Mutating a nanobody against Clostridium FlgN

The target is FlgN, a flagellar biosynthesis protein from Clostridium. The site is a mostly helical surface formed by two stretches far apart in the chain, where leucines, isoleucines and a valine lie among charged and polar side chains.

The target sequence, which may be one domain of the protein: MVEELKKILIEEERELKGLLDLLDKQYELTIKKEIYALESIVEDIISKNKDVAETEVKRRKLLGNNSISDVVINSQDKELDEIYRRIQKLLNEIKLQKDTNEILIKQQLSFTNKILSLINPKRNVTTYNSYGNIKR

The starting binder, a nanobody of 118 residues: QVQLVESGGGLVRPGGSLRLSCAASGSDFILYALGWYRQAPGKQRELVARIGFFGITAYADSVKGRFTISRDNAKNAVYLQMNSLKPEDTAVYYCNARGLNNPSDDYWGQGTQVTVSS

A model of the two together, with the target as the first chain:
């Protein structure tokens, strides 16, 4: 169990490092307003999150009802403890960067939409009938 | 969580036009990429058009030049203007919303029937 748990956690650590790198890039693209790259990187981030989730399913199946923190403590395995600590640090960094990025992106989008609404308040009104004729 | 309701489907002659609407309820609509998919009987669901968070669009080759996707963030709505309709456009059309960073933020409407027939 301990050696298999180490393998799963090492895989998860690698995936989390990749996710943090993508989130760091997302932050930079947001600051630089690189719109096309921002659209593209979202797919990469979603894909990496799916990889992390799949690895977490493997870990849950291995541990069953056991708490990961209890398994790490009771093993008295220094290497397992170090891997687990690195993962906890990565998770905290990821959460901070993700929350920051979402706030910045939402603020940028909200501001843009507000400006467009003030400049062209009629832009969102279109009427047509149900069978291919444009209604007056 | 996001709920999606399509409208604007119906029966139309070849060469005619329809405009599909999708109303979204829930929080943070501007953080969703939106799309229209369609499924004809016996076929797999296929992408028709997508519009991203920043308004960048993509279209299936079969609809380029005829269909236009747009979004109205003030009304929490996405639209599909369908012009020069062909019998092969006959399908159930589905609205999709996909969140910024979370793969579980993937929501679908119930669909609206579009029938192109003489």
């Amino acid at each position: 169990m301990v050696e298999e748990l180490k393998k799963i956690l090492i895989e998860e650590e690698r995936e989390l490092k990749g996710l943090l790198d993508l989130l760091d890039k997302q932050y930079e693209l947001t600051i630089k307003k690189e719109i096309y790259a921002l659209e593209s990187i979202v797919e990469d981030i979603i894909s990496k999150n799916k990889d992390v989730a799949e690895t977490e399913v493997k870990r849950r199946k291995l541990l069953g009802n056991n708490s990961i923190s209890d398994v790490v403590i009771n093993s008295q395995d220094k290497e397992l403890d170090e891997i687990y600590r690195r993962i906890q640090k990565l998770l905290n960094e990821i959460k901070l960067q993700k929350d920051t990025n979402e706030i910045l992106i939402k603020q940028q989008l909200s501001f843009t939409n507000k400006i467009l609404s003030l400049i062209n308040p009629k832009r969102n009104v279109t009427t047509y009938n149900s069978y291919g004729n444009i209604k007056r | 969580q996001v709920q999606l309701v399509e409208s604007g489907g119906g029966l139309v002659r070849p060469g005619g036009s329809l405009r599909l609407s999708c109303a979204a309820s829930g929080s943070d609509f501007i953080l969703y990429a939106l799309g229209w998919y369609r499924q004809a009987p016996g076929k797999q669901r296929e992408l028709v058009a997508r519009i991203g968070f920043f308004g960048i669009t993509a279209y299936a080759d079969s609809v380029k030049g005829r269909f236009t996707i747009s979004r109205d963030n003030a009304k929490n709505a996405v639209y599909l203007q369908m012009n020069s309709l062909k019998p092969e456009d006959t399908a159930v059309y589905y609205c999709n919303a996909r969140g910024l960073n979370n793969p579980s933020d993937d929501y679908w409407g119930q669909g609206t029937q579009v029938t192109v027939s003489s």

All structures and binding changes described here are a computational model's predictions, and none is an experimental observation. Residues are numbered sequentially along each chain, without an antibody numbering scheme. Each variant is made from, and compared with, the best design so far, called the parent.

The first variant, Phe54→Leu + Gly99→Ala, alters the binder's CDR2 and CDR3 loops and gives a large predicted loss. In the parent, Phe54 rests against target Ile35, Leu38, Glu39 and Leu109, while Gly99 only grazes target Val42 and Ile46. The model cannot place the variant confidently, so there are no new contacts to read. Leucine may cover the hydrophobic patch less well than a ring, or alanine may restrict the loop.

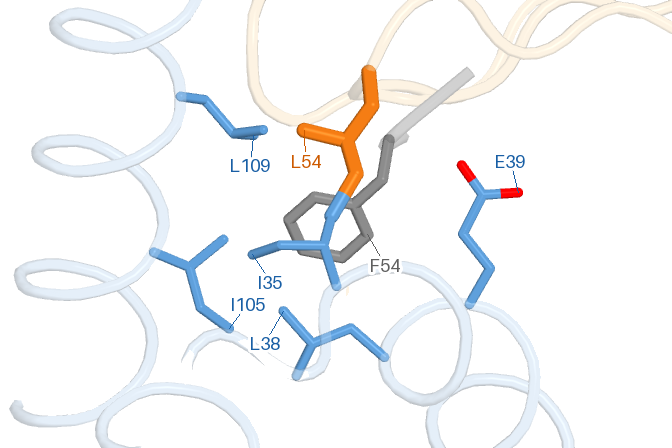
Phe54→Leu beside target Ile35, Leu38, Glu39 and Leu109, with the old side chain in gray, the new one in orange and target residues in blue. Only one of the repeated predictions is pictured each time, with dashes for its possible hydrogen bonds; a bond that most other predictions lack is treated as absent in the text.

With Leu31→Glu + Leu100→Glu, in CDR1 and CDR3, the nanobody is much less likely to bind, by the model. The parent's Leu31 lies against target Lys106, and its Leu100 against target Glu102 and Ile105. No reliable pose emerges for the variant. Charged groups are costly to strip of water, and a glutamate at binder position 100 may also be repelled by target Glu102.

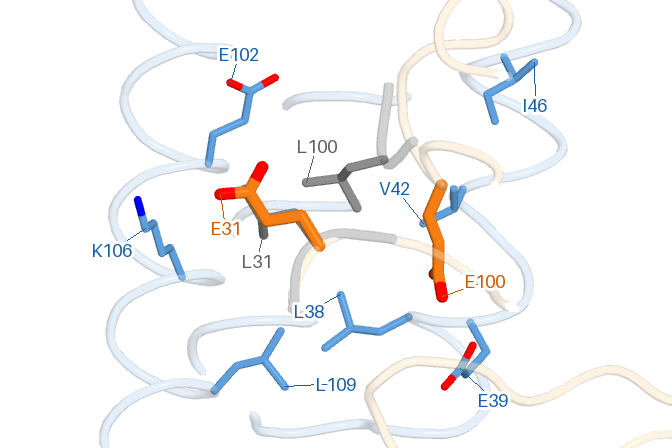
Leu31→Glu + Leu100→Glu laid onto the parent's pose, with target Val42, Ile46, Glu102 and Lys106.

Phe53→Ala + Gly55→Glu, both in CDR2, leaves predicted binding about the same, and the parent stays. Alanine gives up the ring's contacts with target Val42 and Leu109 but keeps the backbone hydrogen bond to target Glu39, which the new glutamate hardly reaches. The pose shifts: binder Leu31 and Phe54 pick up target Ile105, while framework Asn73 leaves target Asn113. These gains and losses may roughly cancel.

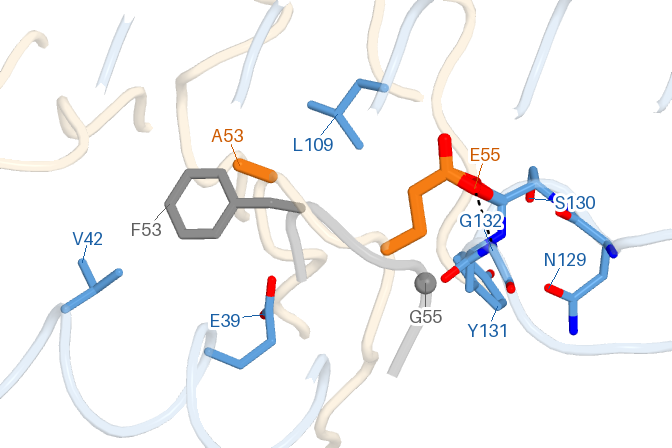
Phe53→Ala + Gly55→Glu with target Glu39, Val42, Leu109 and Tyr131.

Asn101→Tyr + Asn102→Ser, in CDR3, brings a large predicted gain and becomes the parent. Like the asparagine, Tyr101 hydrogen-bonds to target Gln26 and, through its backbone, to target Asn49, and it still touches target Ile45. It now also packs against target Leu23, Gln26, Lys98 and Glu102. Binder Ser102 merely brushes target Asn49, where its predecessor had no steady contact. The binder shifts, losing its Arg98 salt bridge to target Glu43 and its Asn73 contacts with target Asn113. A ring that adds packing while keeping the hydrogen bonds is the likelier source of the gain, though neither mutation is tested alone.

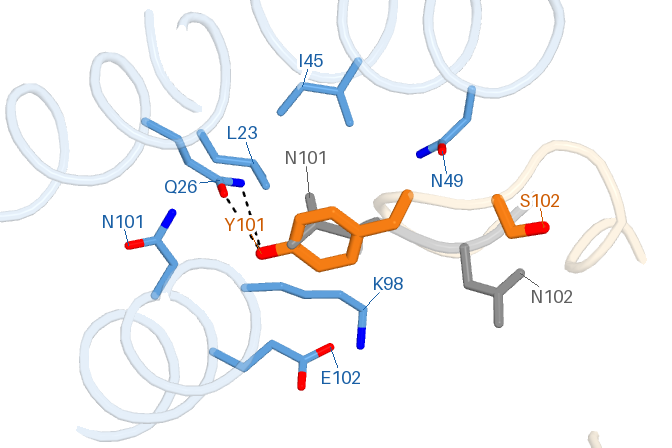
Asn101→Tyr + Asn102→Ser among target Leu23, Gln26, Asn49, Lys98 and Glu102.

Phe53→Tyr + Asp106→Asn, in CDR2 and CDR3, is superior by the score and is carried forward. Tyr53 keeps the backbone bond to target Glu39 and adds a hydrogen bond to the backbone of target Leu38, presumably through its hydroxyl, while lying against target Val42 and Ile105. The pose adjusts, and binder Arg98 regains target Glu43. Binder position 106 has no steady contact before or after, so any effect of removing its charge would be indirect.

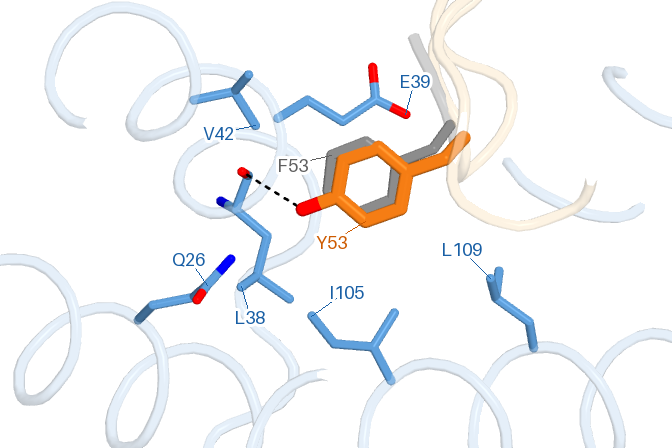
Phe53→Tyr beside target Leu38, Glu39, Val42 and Ile105.

Phe54→Tyr + Leu100→Ile is predicted to strengthen binding, and both mutations join the parent. Tyr54 retains the ring's packing against target Ile35, Leu38, Glu39, Ile105 and Leu109, and adds a hydrogen bond to target Gln108. Tyrosine seems to suit a hydrophobic patch with a polar partner at its edge. Binder Ile100 settles against target Val42, which the parent's leucine only skims, so either mutation may contribute.

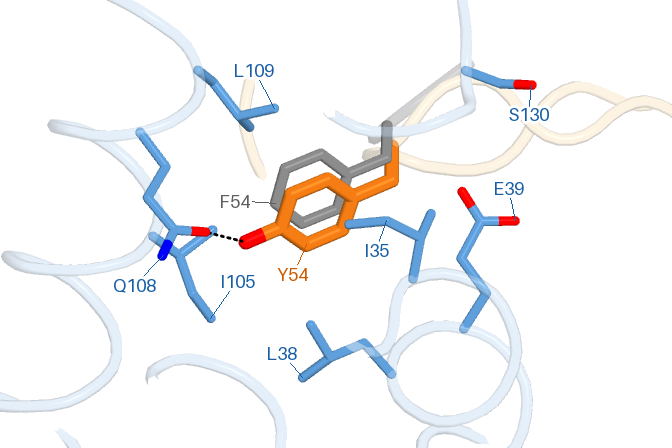
Phe54→Tyr with target Ile35, Leu38, Ile105, Gln108 and Leu109.

Ile56→Thr + Tyr101→Ile, in CDR2 and CDR3, produces a large predicted loss. The parent's Ile56 lies against target Ile35, Tyr36 and Glu39, and threonine offers less nonpolar surface there. Isoleucine at binder position 101 has neither a ring nor a group that could hydrogen-bond to target Gln26. With no dependable pose for the variant, both explanations remain inferences.

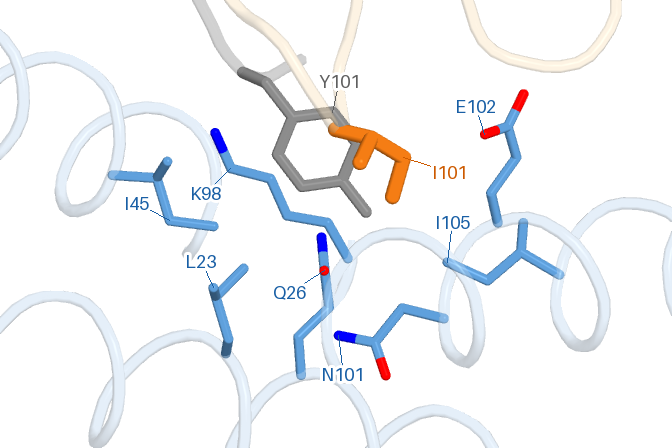
Tyr101→Ile near target Leu23, Gln26, Lys98 and Glu102.

At the same positions, Ile56→Phe + Tyr101→Arg is far inferior by the score. Again the model finds no convincing placement. Phenylalanine may be the wrong shape beside target Ile35 and Tyr36, and arginine would bring a positive charge near target Lys98, although target Glu102 could partly offset it. Large side chains alone do not appear to be enough.

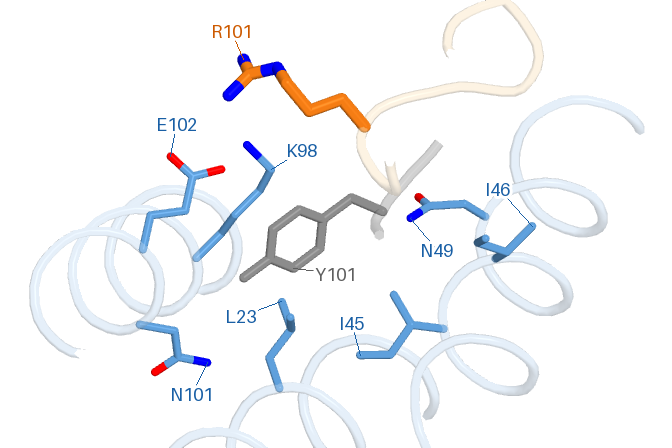
Tyr101→Arg laid onto the parent's pose, with target Leu23, Ile45, Lys98 and Glu102.

Tyr53→Phe + Tyr101→Asn restores two starting residues and is predicted to weaken binding greatly. Phe53 lacks the hydrogen bond to the backbone of target Leu38. Binder Asn101, however, stays well connected, keeping the tyrosine's partners and adding a bond to the backbone of target Lys98. Elsewhere, binder Ile56 loses its backbone bond to target Glu39, while binder Ile100 gains contacts. The result agrees with the earlier gains, but the contacts do not explain its size.

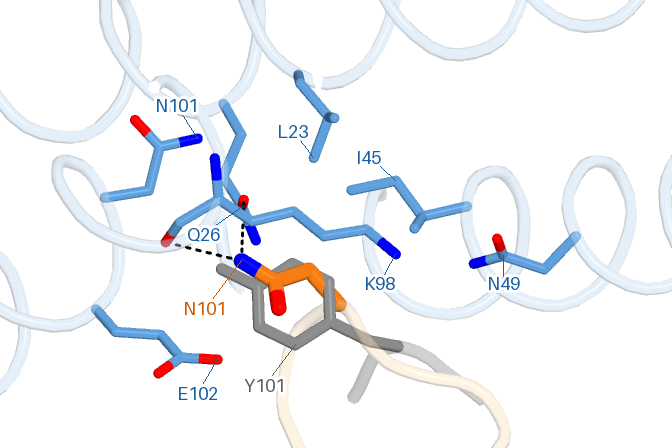
Tyr101→Asn among target Leu23, Gln26, Asn49 and Lys98.

For Asp28→Trp + Tyr101→Thr, in CDR1 and CDR3, the model predicts a large loss. Trp28 leans on target Lys106, which the aspartate scarcely reaches in the parent. Thr101 holds on to target Asn49 and Lys98 and hydrogen-bonds to target Glu102, but loses target Leu23 and Gln26. Threonine is probably too short to span both sides of the site.

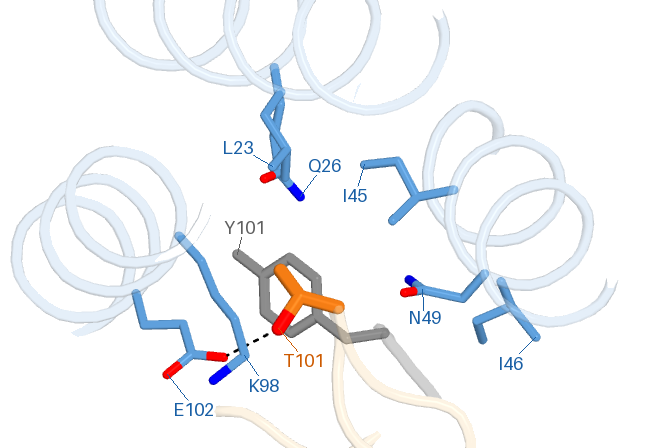
Tyr101→Thr with target Leu23, Gln26, Asn49, Lys98 and Glu102.

Leu31→Arg + Tyr54→Met makes binding much less likely, by the model. Arg31 forms a salt bridge with target Glu102 but gives up the leucine's packing against target Ile105 and Lys106. Met54 covers much of the tyrosine's patch, without target Ile105 or the bond to target Gln108. As the pose shifts, binder Arg98 also loses target Glu43 and Ile46. The new salt bridge apparently cannot repay these losses.

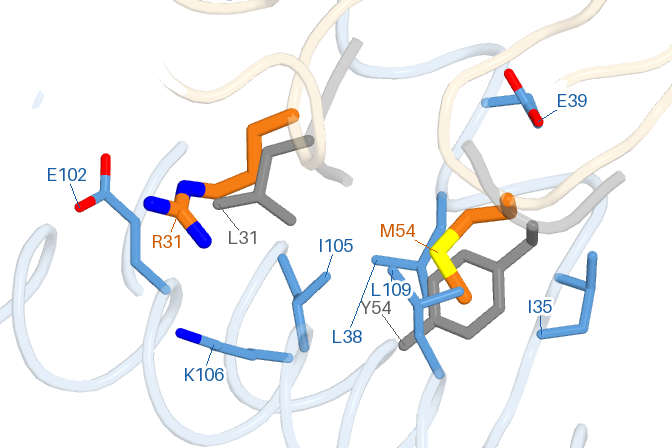
Leu31→Arg + Tyr54→Met with target Ile35, Leu38, Glu102, Ile105 and Lys106.

Ile30→Arg + Tyr54→Val, in CDR1 and CDR2, is far inferior to the parent by the score. Ile30 makes only glancing contact, whereas Arg30 presses against target Lys106 and brings like charges together. Val54 misses target Ile105 and Gln108, and in the shifted pose binder Gly55 and Ile56 lose their backbone bonds to target Glu39. Repulsion and a loosened CDR2 are both plausible causes.

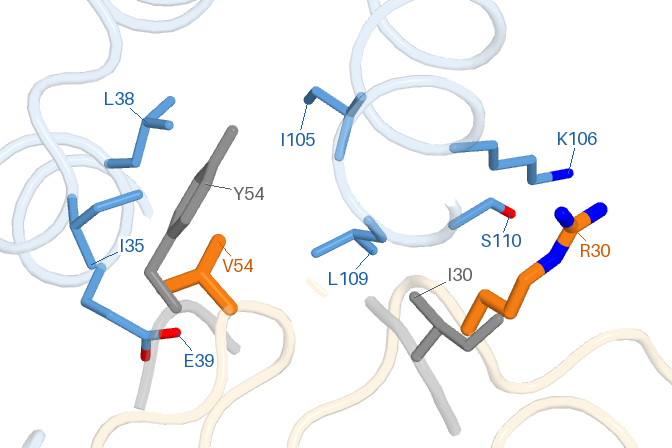
Ile30→Arg + Tyr54→Val with target Leu38, Glu39, Ile105, Lys106 and Leu109.

Tyr101→Ser + Pro103→Asp, both in CDR3, is predicted to weaken binding sharply. Serine behaves like threonine, bonding to target Glu102 but missing target Leu23 and Gln26. Asp103 keeps the proline's contact with target Ile46 but loses target Lys50, forming no salt bridge despite the opposite charge. Removing proline may also make the loop more flexible.

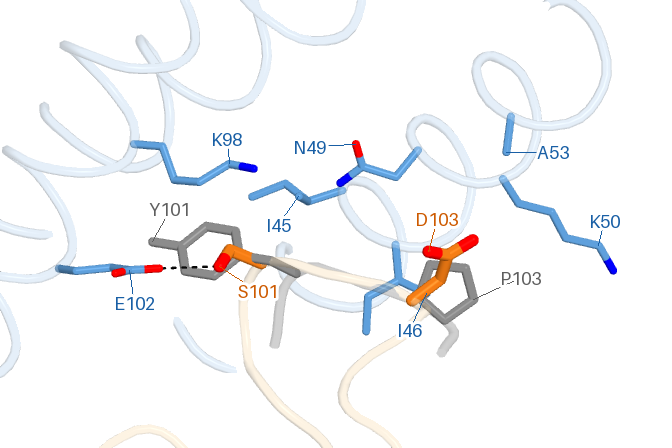
Tyr101→Ser + Pro103→Asp near target Ile46, Asn49, Lys50, Lys98 and Glu102.

Leu31→Trp + Gly55→Ser gives a large predicted loss. Tryptophan touches the same target residues as leucine, Glu102, Ile105 and Lys106, and serine keeps the glycine's backbone bond to target Glu39. The pose moves and binder Ile56 loses its own bond to that glutamate, but the contacts explain little of so large a drop. The bulkier ring may displace the binder, or serine may distort CDR2, although glutamate at position 55 appears tolerable in an earlier variant.

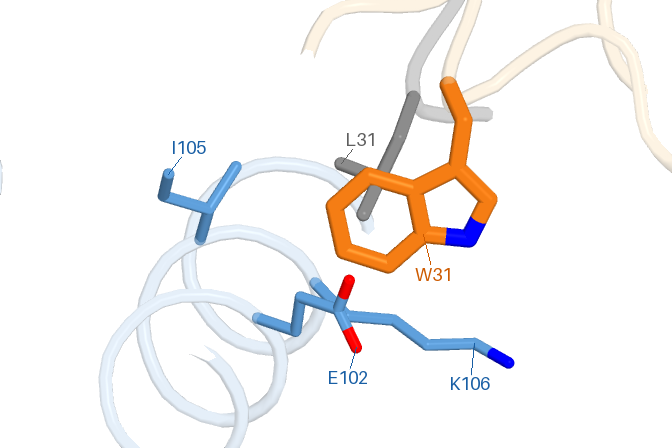
Leu31→Trp beside target Glu102, Ile105 and Lys106.

With Arg98→Ile + Pro103→Glu in CDR3, the nanobody is far less likely to bind, by the model. In the parent, Arg98 pairs with target Glu43, Pro103 touches target Lys50, and both rest on target Ile46. The variant has no trustworthy pose. Isoleucine cannot form the salt bridge and glutamate lacks proline's rigidity, so either could be responsible.

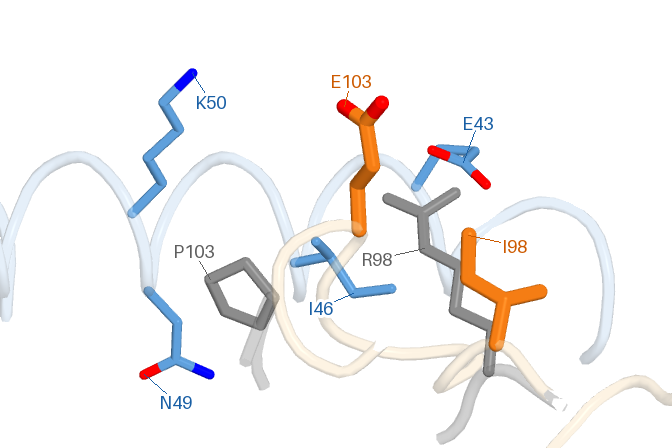
Arg98→Ile + Pro103→Glu laid onto the parent's pose, with target Glu43, Ile46, Asn49 and Lys50.

The best design overall carries Phe53→Tyr + Phe54→Tyr + Leu100→Ile + Asn101→Tyr + Asn102→Ser + Asp106→Asn. It shows a large predicted gain over the start, and its interface is modelled with confidence.

Its sequence: QVQLVESGGGLVRPGGSLRLSCAASGSDFILYALGWYRQAPGKQRELVARIGYYGITAYADSVKGRFTISRDNAKNAVYLQMNSLKPEDTAVYYCNARGIYSPSDNYWGQGTQVTVSS

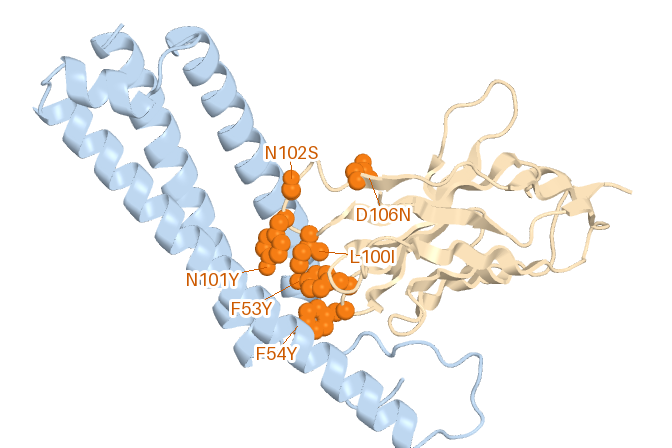
The whole final complex, with the target in pale blue, the binder in pale orange and the side chains that differ from the start as orange spheres.

Against this target, the predictions favor tyrosines that pack and hydrogen-bond at once. Binder Tyr101 spans target Leu23, Lys98 and Glu102 while bonding to Gln26. Binder Tyr53 and Tyr54 cover the hydrophobic patch around target Leu38 and Ile105, bonding to the target's Leu38 backbone and Gln108 respectively. Around them, the favored binder has medium-sized aliphatic side chains at 31, 56 and 100, an arginine at 98 facing target Glu43, a proline at 103, and a backbone from 53 to 56 that hydrogen-bonds to target Glu39.

The predictions disfavor variants with non-aromatic residues at binder positions 54 or 101, charge or extra bulk at 31, acidic residues at 100 or 103, replacements for Ile56 or Arg98, or a positive charge beside target Lys106. Because the mutations all come in pairs, these preferences are inferences, best supported where several variants agree, as at positions 31, 54 and 101.